The starting design is a 65-residue minibinder that is modelled with its second helix lying across loops and helices of the target, a tyrosine-protein phosphatase. All structures and binding outcomes described here are computational predictions, and none has been measured experimentally.

Starting design: MTIPELEALKAEFEALLAIAKPGDFTTDQLSDDEAEILKIQVVHPLQNTIWFIAFEIRKKKKEQQ

Target: MIDIHCHLIPGVDDGPENEEMVLSMGREAMKEGITHIVATPHHRNRAWDNPKASVVKNVELINELFAIENINVIVLPGQEPRIFGEMALPESEEELVTVNETGSYILVEFPTQNVPRYAEQLFFDLQVKGITPIIVHPERNQEIFDHPEVLYNLVKNGALSQITAASLIGKNGKKVKKLTMQMVEHGLTHVLASDSHNTTKRPFYMREAYLELEKSFGGETVYLFQENAELIVDGKMVNREEPNRIREKKFLGIF

This is the structural model for those sequences.
Amino acid sequence: MIDIHCHLIPGVDDGPENEEMVLSMGREAMKEGITHIVATPHHRNRAWDNPKASVVKNVELINELFAIENINVIVLPGQEPRIFGEMALPESEEELVTVNETGSYILVEFPTQNVPRYAEQLFFDLQVKGITPIIVHPERNQEIFDHPEVLYNLVKNGALSQITAASLIGKNGKKVKKLTMQMVEHGLTHVLASDSHNTTKRPFYMREAYLELEKSFGGETVYLFQENAELIVDGKMVNREEPNRIREKKFLGIF
Amino acid sequence: MTIPELEALKAEFEALLAIAKPGDFTTDQLSDDEAEILKIQVVHPLQNTIWFIAFEIRKKKKEQQ
């Protein structure tokens, strides 16, 4: 399986602190059945700044480390940029990293509390350049939690979304799990990833999450999500279902 | 640089990291802005530097095998 969202680079964000943690994560990834990891450090998040040149260099060294230590996991360059208005401008090309440097997909993190009003226009501008935005962990965004139609509008207009393995198996709480399940049911999410940071508090959970996905939605949904991860790292077009709105409880007149 | 020289250099950076990590400072001793500056500008760069040195040591040890 392919994990498109992992904090694997040591000493650059809230992920691993040292080489031994990177090795531990690589060994756990093998146990999970992960063959490829996209390394996605935080970027233009208030605390961290991880531009393309830094990411590419660190990924090269981690691949050498894994080869030396017989860890059969291929690490690919990526990034988790916090959304900013200039992302689609030519001057941002030197700092931003598309998934596996294909030029086709970029992860985008919203602020925890809201979805910026410029997001729709920015996503349109990215797509005109041939870059499809992937909204990371929309189930963890407060505005989307309160108003799921915000996600629907972005996805209807061409964005993809990535749910977190931990959210799907309930490690981020029952309310987040319920919303995550609703996103899968309504075609509002397209790929499952770990957002792992270590082997203890924020591990991979990818095997368990795929088992939960199969149990709840069947093997066809598992195949679709696994295929989407492959297409994304290859820079190929993802096949997706028509999205539907999550219905609000207020319409039922009971709450 | 030789393996012993790299190990000595790594130990110096590890000593600096041990001083800089917020585990020895409570929130009562630093403002939120001071703690963030220390983390971003000192702790993380030390960790990333130590990683490069640790990798070089490992690579040199493999070359001796």
């Amino acid at each position: 399986m392919i994990d498109i969202h992992c904090h694997l680079i040591p000493g650059v964000d809230d992920g691993p602190e040292n080489e031994e943690m990177v090795l531990s994560m690589g060994r756990e990834a093998m146990k999970e059945g992960i063959t490829h990891i996209v390394a996605t450090p935080h970027h233009r998040n208030r605390a961290w700044d991880n531009p393309k040149a830094s990411v590419v260099k660190n990924v090269e060294l981690i691949n050498e480390l894994f080869a030396i230590e017989n860890i059969n996991v291929i690490v690919l360059p990526g990034q988790e940029p916090r959304i900013f208005g200039e992302m689609a401008l030519p001057e941002s090309e030197e700092e931003l990293v598309t998934v596996n440097e294909t030029g086709s997909y970029i992860l985008v993190e919203f602020p925890t509390q809201n979805v910026p009003r410029y997001a729709e226009q920015l996503f349109f501008d990215l797509q005109v350049k041939g870059i499809t935005p992937i909204i990371v962990h929309p189930e963890r965004n407060q505005e989307i939690f309160d108003h799921p139609e915000v996600l629907y509008n972005l996805v209807k207009n061409g964005a993809l979304s990535q749910i977190t393995a931990a959210s799907l198996i309930g490690k981020n709480g029952k309310k987040v799990k319920k919303l995550t399940m609703q996103m899968v049911e309504h075609g509002l999410t397209h790929v499952l990833a770990s957002d792992s940071h270590n082997t203890t508090k924020r591990p991979f959970y990818m095997r368990e999450a795929y088992l939960e996905l199969e149990k709840s939605f069947g093997g066809e949904t598992v195949y679709l999500f696994q295929e989407n991860a492959e297409l994304i790292v290859d820079g190929k077009m993802v096949n997706r279902e028509e999205p539907n709105r999550i219905r609000e409880k207020k319409f039922l007149g009971i709450f | 640089m030789t393996i012993p020289e790299l190990e000595a250099l790594k130990a110096e950076f590890e000593a600096l990291l041990a001083i800089a990590k917020p585990g020895d400072f409570t929130t009562d001793q630093l403002s939120d802005d001071e703690a963030e500056i220390l983390k971003i500008q000192v702790v993380h760069p030390l960790q990333n530097t130590i990683w490069f040195i640790a990798f070089e040591i490992r690579k040199k040890k493999k070359e001796q095998q």

Toward one end of the interface, binder Glu36 forms a salt bridge with target Arg46, Ile40 rests on target Ala47, and His44 meets target Asp13 and Trp48. In the middle, binder Asn48 hydrogen bonds to the target's Asn58 and Pro10 backbone. Binder Trp51, Phe52 and Phe55 cover a largely nonpolar target surface around Leu61 and Leu65, and binder Arg58 pairs with nearby glutamates. The binder's first helix contributes a salt bridge from Lys21 to target Glu17. Each variant is compared with the parent sequence, meaning the best design up to that point.

H44M ranks lower than the parent sequence. Methionine still lies against target Asp13 and Trp48 and also reaches Val12, but histidine's hydrogen bond to Trp48 disappears, as do the links from binder Asn48 to target Asn58 and from Phe55 to target Ile68. Nonpolar contact alone seems a poor replacement for a ring that both packs and hydrogen bonds.

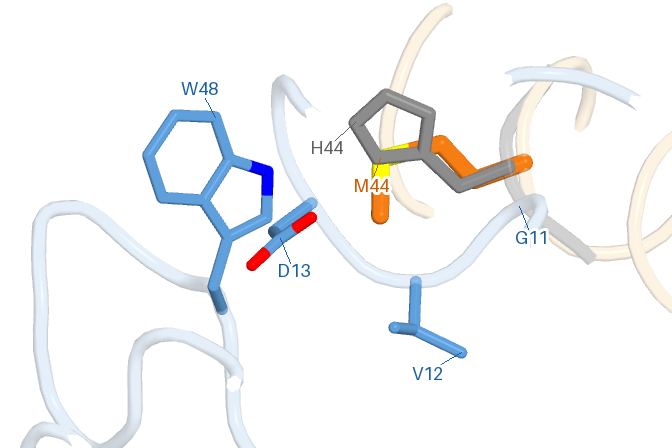
H44M is shown with the old side chain in gray, the new one in orange, and target Gly11, Val12, Asp13 and Trp48 in blue. Dashes in these pictures mark polar contacts in a single prediction; only those that persist from model to model count as bonds in the text.

Q47Y is strongly disfavored by the calculation. Binder Gln47 sits against target Glu17, whereas the tyrosine variant cannot be placed reliably on the target. A large, rigid ring may fit poorly beside this loop, though there are no new contacts to confirm that.

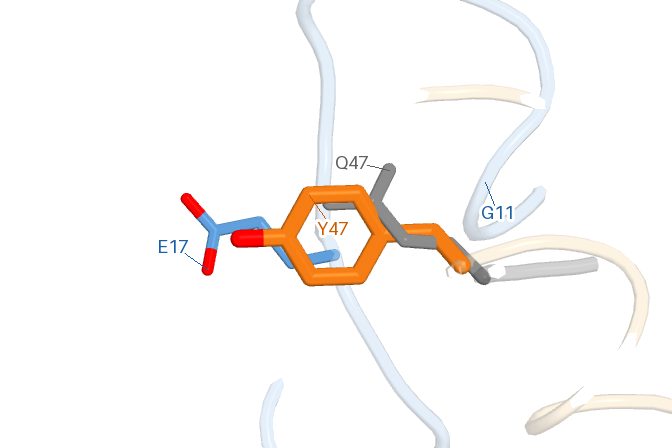
Q47Y is shown beside target Gly11 and Glu17.

I40F ranks about level with the parent sequence and is not kept. Phenylalanine retains isoleucine's contact with target Ala47 and extends to Trp48. The site apparently has room for a larger nonpolar group without rewarding it.

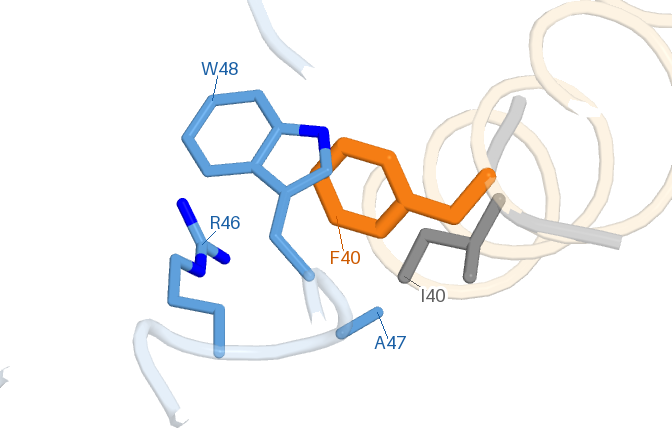
I40F appears with target Arg46, Ala47 and Trp48.

Q47E/F55T/R58K/K62M ranks far lower, and its binding mode is unresolved. In the parent sequence, Phe55 covers target Leu61, Glu64, Leu65 and Ile68, and Arg58 forms salt bridges with target Glu19, Glu20 and Glu69. Threonine offers much less nonpolar surface, and Q47E would put an acid beside target Glu17. Either could contribute, but the substitutions are not separated.

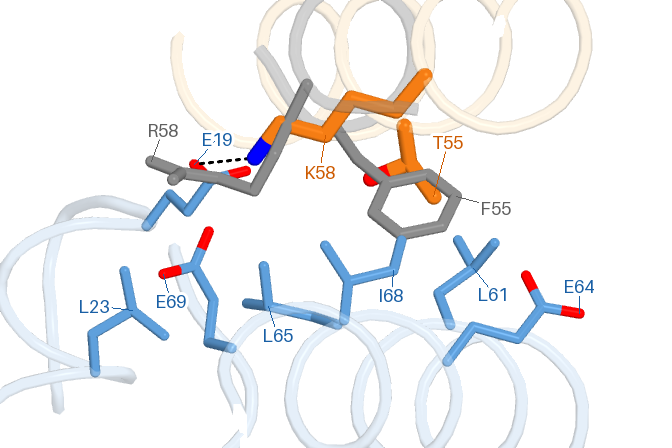
R58K and F55T are shown with target residues including Glu19, Leu61, Leu65 and Glu69.

D33Q/H44R/Q47S/W51M is computed to be highly unfavorable, with no dependable model of the complex. Binder Asp33 has no steady partner at this stage, but Trp51 lies among target Pro10, Glu19, Leu61, Ile62 and Leu65. Exchanging the rings of both Trp51 and His44 for flexible chains plausibly loosens two parts of the interface at once.

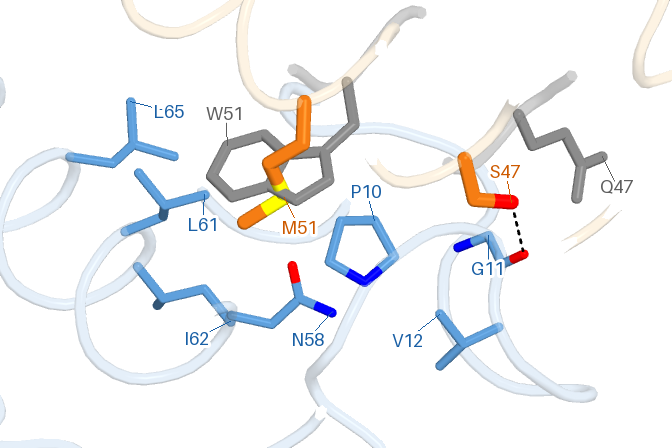
W51M and Q47S are shown near target Pro10, Gly11, Asn58, Leu61 and Leu65.

For D33I/A54L/F55N/K62I, the ranking is far lower and the binder's position is uncertain. In the parent sequence, Ala54 only grazes target Glu19 and Lys62 touches target Ile68. Phe55 has the broadest contact of the residues replaced, so a small polar asparagine facing the target's leucines is a likely, though unproven, cause.

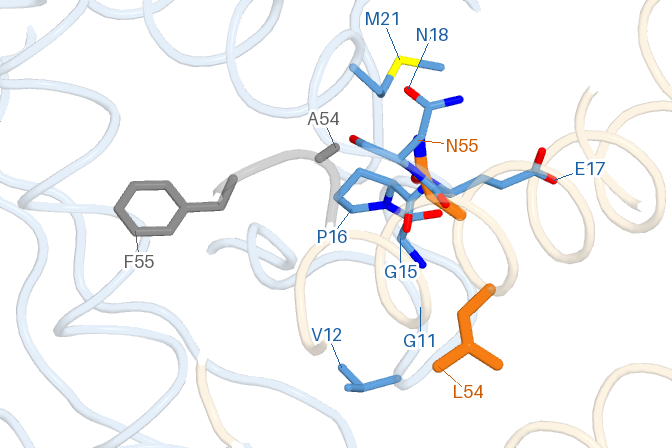
F55N and A54L, laid onto the earlier design's pose, are shown with target residues including Pro16, Glu17, Asn18 and Met21.

E36R/Q47N/A54G/R58Q is heavily disfavored and gives no trustworthy placement. E36R would set a positive charge against target Arg46, and R58Q removes the charge that paired with the target's glutamates. Glycine also tends to destabilize helices, so several effects may combine.

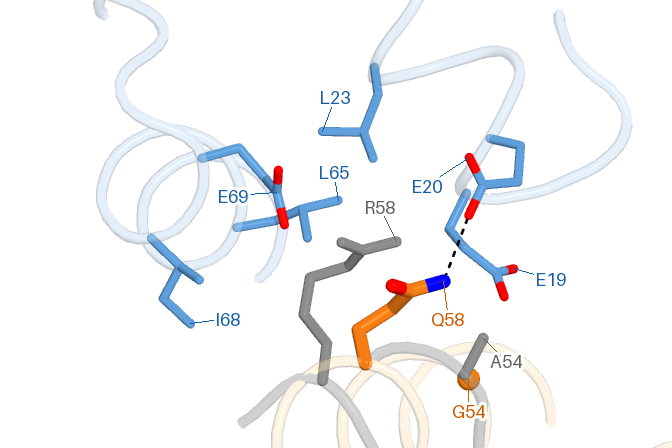
R58Q and A54G appear with target Glu19, Glu20, Leu65, Ile68 and Glu69.

W51F ranks higher and becomes the parent sequence. Phenylalanine keeps tryptophan's contacts with target Pro10, Glu19, Leu61, Ile62 and Leu65 while giving up the hydrogen bond to Asn58. Elsewhere, binder Phe52 gains contact with target Lys57, and Glu36 now packs against target Arg46. The tryptophan hydrogen bond thus looks dispensable, and the smaller ring may let the helix settle more comfortably.

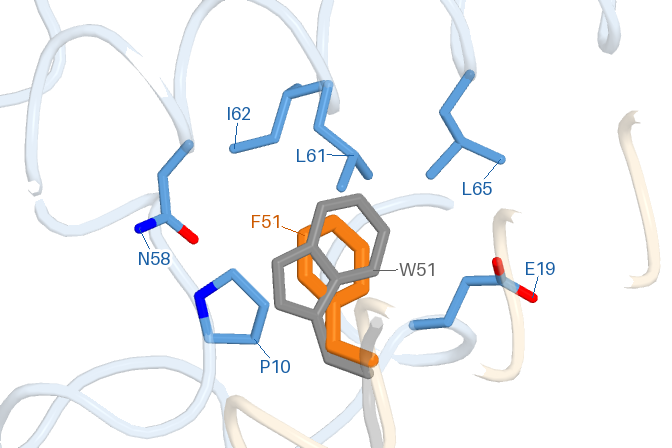
W51F is shown among target Pro10, Glu19, Asn58, Leu61, Ile62 and Leu65.

I40L/F52H/A54S/R58L is favored by the calculation, and all four substitutions are carried forward. Binder His52 lies against target Lys57 and Leu61, as phenylalanine did, and adds a hydrogen bond to Asn58. Leu40 keeps target Ala47 but drops the contact with Trp48 that Ile40 makes in the parent sequence, while Ser54 still only brushes target Glu19. Leu58 touches just target Ile68, giving up arginine's salt bridges, which are evidently not essential here. Binder Ile37 also gains contact with target Ala47, and His44 with target Val12. The new hydrogen bond and fuller contact with the loops may explain the gain, but no single substitution can be credited.

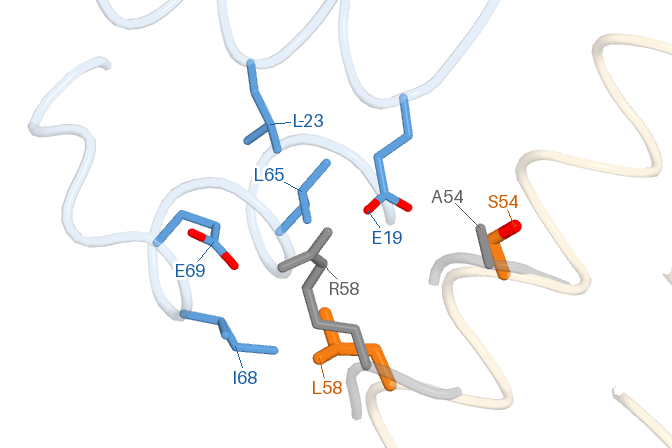
R58L and A54S are shown with target Glu19, Leu23, Leu65, Ile68 and Glu69.

Q47E ranks far below the new parent sequence. Glutamate lies against target Glu17 as glutamine did, but now brings like charges together. Binder Asp33 loses the salt bridge to target Arg46 that it forms in the parent sequence, and the contacts of Ile37 with target Ala47 and His44 with target Val12 also go. Since the two side chains are nearly the same shape, repulsion is the likely cause here. Together with Q47Y, this suggests a site sensitive to both charge and shape.

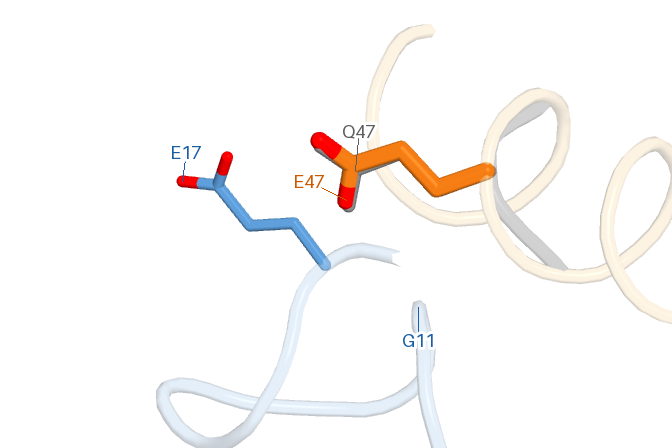
Q47E is shown next to target Gly11 and Glu17.

H44Y/N48R/S54Y/F55I is computed to be very unfavorable. Tyr44 lacks histidine's hydrogen bonds to the target's Trp48 and Asp13 backbone. Binder Arg48 bonds to the target's Gly11 backbone in place of Pro10 and Asn58, and Ile55 no longer reaches target Glu64 or Ile68. Target Glu19 gains contact with binder Tyr54 and a salt bridge with binder Lys10, but also comes close to binder Glu14. The new contacts apparently fail to offset the lost hydrogen bonds and packing.

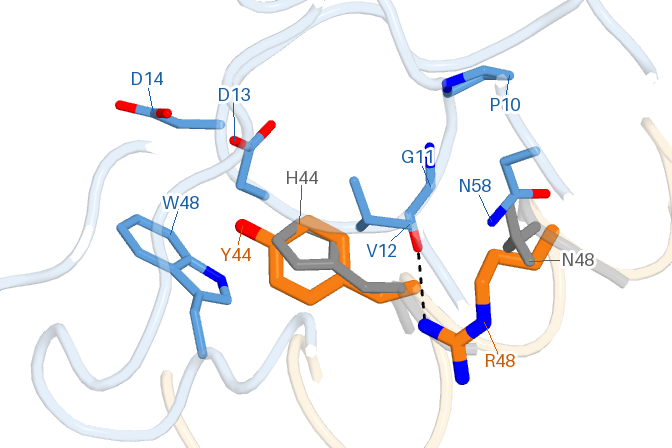
H44Y and N48R appear with target residues including Pro10, Gly11, Asp13, Trp48 and Asn58.

With D33T/I37M/L40Y/F51N, the design ranks much lower and has no well-defined position on the target. Threonine cannot reproduce the salt bridge to target Arg46, and both binder residues resting on target Ala47 change. Asparagine also replaces Phe51 in a mostly hydrophobic site, where burying an amide would probably be costly.

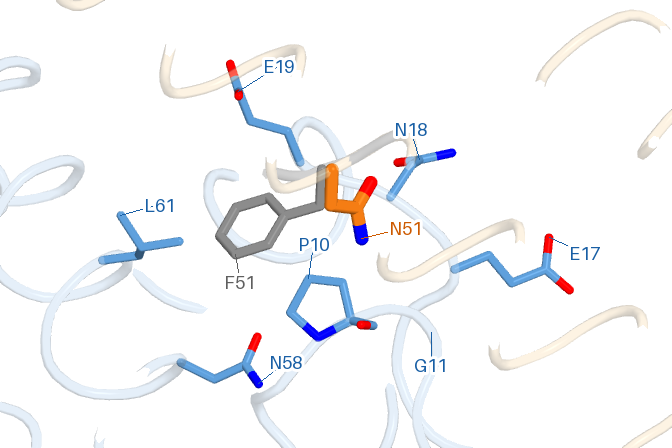
F51N, laid onto the earlier design's pose, is shown near target Pro10, Glu19, Asn58 and Leu61.

I37R/Q41L/F51Q/H52F is strongly disfavored, and no reliable complex emerges. The variant again makes position 51 polar, removes the group on His52 that bonds to target Asn58, and introduces a positive charge near the target's Arg46 loop. The result is consistent with a need for a nonpolar ring at position 51, without isolating it.

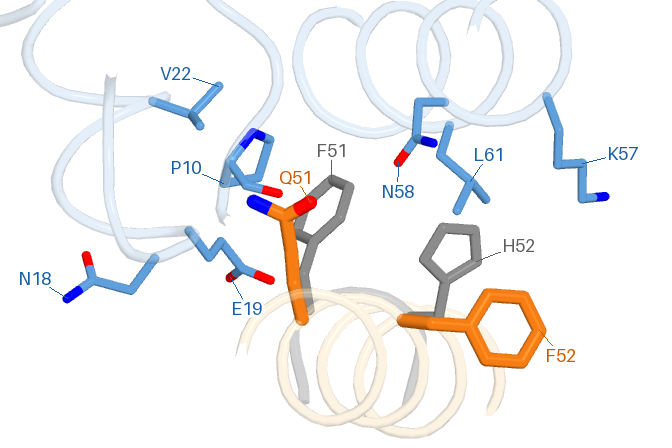
F51Q and H52F, superposed on the earlier design's pose, are shown with target Pro10, Glu19, Lys57, Asn58 and Leu61.

H44W/S54K/F55K/K62L ranks far lower, leaving the new contacts undetermined. Tryptophan may be too large for the site that His44 occupies against target Gly11, Val12, Asp13 and Trp48. Lysine at position 55 would also bring a charge onto the leucines that Phe55 covers, although target Glu64 is nearby.

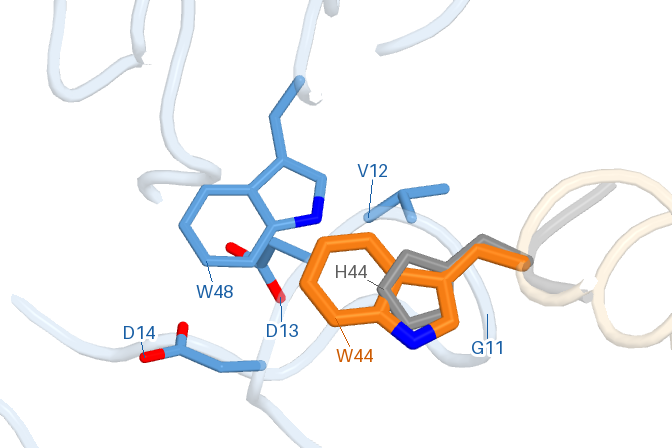
H44W, laid onto the earlier design's pose, appears with target Gly11, Val12, Asp13, Asp14 and Trp48.

H44N is computed to be unfavorable. Asparagine keeps the hydrogen bond to target Trp48 and the contact with Gly11, but loses the packing against Val12, Asp13 and Trp48 and the bond to the Asp13 backbone. Binder Phe55 also loses touch with target Ile68. Methionine earlier supplied packing without hydrogen bonding, and asparagine does nearly the reverse, which suggests that histidine suits this site because it provides both.

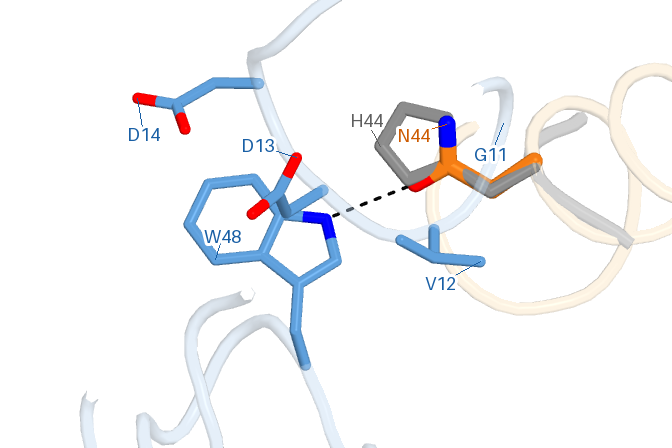
H44N is shown against target Gly11, Val12, Asp13, Asp14 and Trp48.

L40I/H44N/S54A/F55H ranks below the parent sequence. Ile40 regains contact with target Trp48, Ala54 remains at the fringe of target Glu19, and Asn44 shows the same reduced contacts as before. His55 forms a hydrogen bond to target Glu64 but leaves Leu65 and Ile68. Because H44N is unfavorable by itself, the effect of this polar ring at position 55 remains unclear.

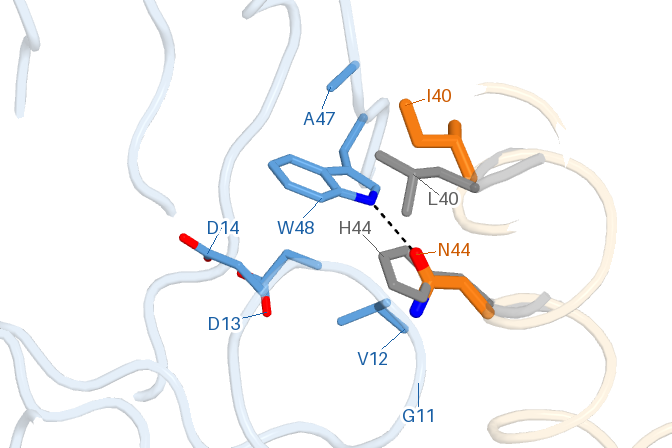
H44N and L40I are shown with target residues including Gly11, Asp13, Ala47 and Trp48.

Q41M/F51W/H52L/L58R is heavily disfavored by the calculation. Trp51 recovers its hydrogen bond to target Asn58, and binder Arg58 and Glu36 recover their salt bridges. However, Leu52 loses histidine's bond to target Asn58 and scarcely reaches Leu61, Met41 finds no steady partner, and His44 loses its hold on target Val12 and the Asp13 backbone. Additional salt bridges do not appear to compensate for a poorer fit in the middle of the interface.

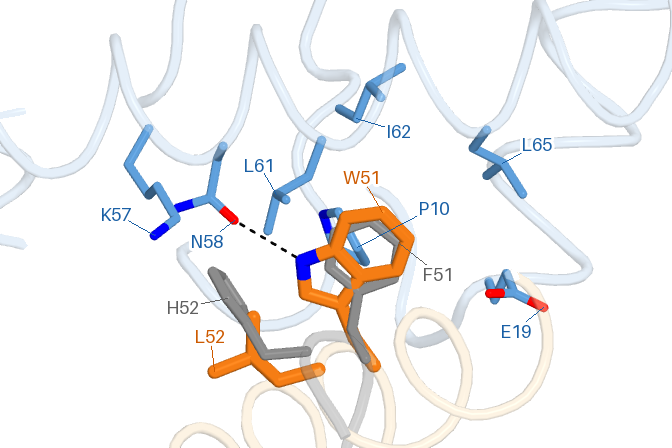
F51W and H52L appear among target Pro10, Lys57, Asn58, Leu61, Ile62 and Leu65.

D33W ranks much lower. Aspartate pairs with target Arg46, whereas tryptophan makes no lasting contact with the target. Binder Ile37 also loses target Ala47, and His44 loses target Val12 and its bond to the Asp13 backbone. The salt bridge may therefore help hold this end of the helix against the target's loops.

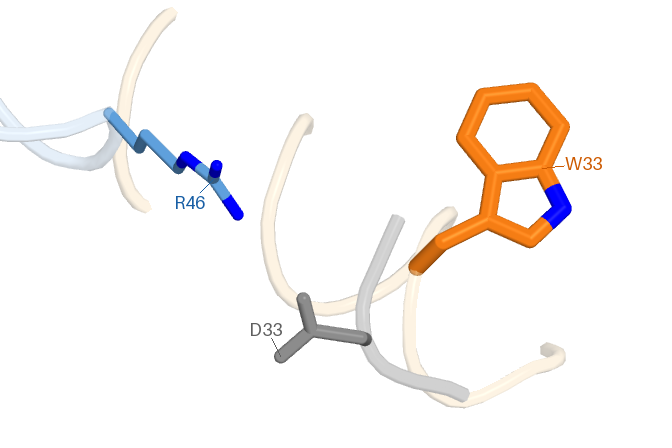
D33W is shown with target Arg46.

The best design overall carries I40L/W51F/F52H/A54S/R58L. It ranks far higher than the starting design, and its interface is predicted with confidence.

Final design: MTIPELEALKAEFEALLAIAKPGDFTTDQLSDDEAEILKLQVVHPLQNTIFHISFEILKKKKEQQ

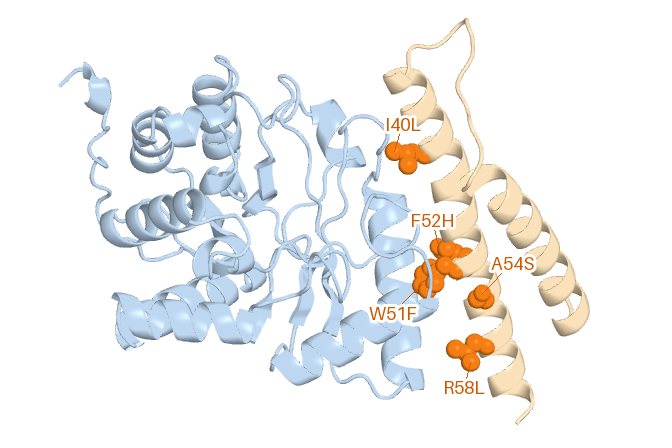
The whole final complex is shown with the target in pale blue, the binder in pale orange, and the side chains that differ from the start as orange spheres.

The predictions favor a binder helix that combines aromatic packing on the target's helical surface with well-placed polar groups along its loops. Phenylalanines at binder positions 51 and 55 cover target Leu61, Ile62, Leu65 and Ile68, with phenylalanine preferred to tryptophan at 51. Along the loops, the clearest preferences are a histidine at 44 that both packs and hydrogen bonds, a neutral glutamine at 47 beside target Glu17, and an aspartate at 33 opposite target Arg46. Binder Asn48 and His52 hydrogen bond to target Asn58, although neither is tested alone. Position 40 accepts several nonpolar side chains, and leucine can stand in for arginine at 58, at least alongside the substitutions that accompany it.

The calculations disfavor an acid or a bulky ring at 47, a side chain at 44 that fills only part of histidine's role, and tryptophan in place of the acid at 33. Every variant with a polar or charged replacement for the rings at 51 or 55 also ranks lower, though always in combination with other changes. Added contacts at the edges of the interface are not predicted to improve binding when they come at the expense of the central packing and hydrogen bonds.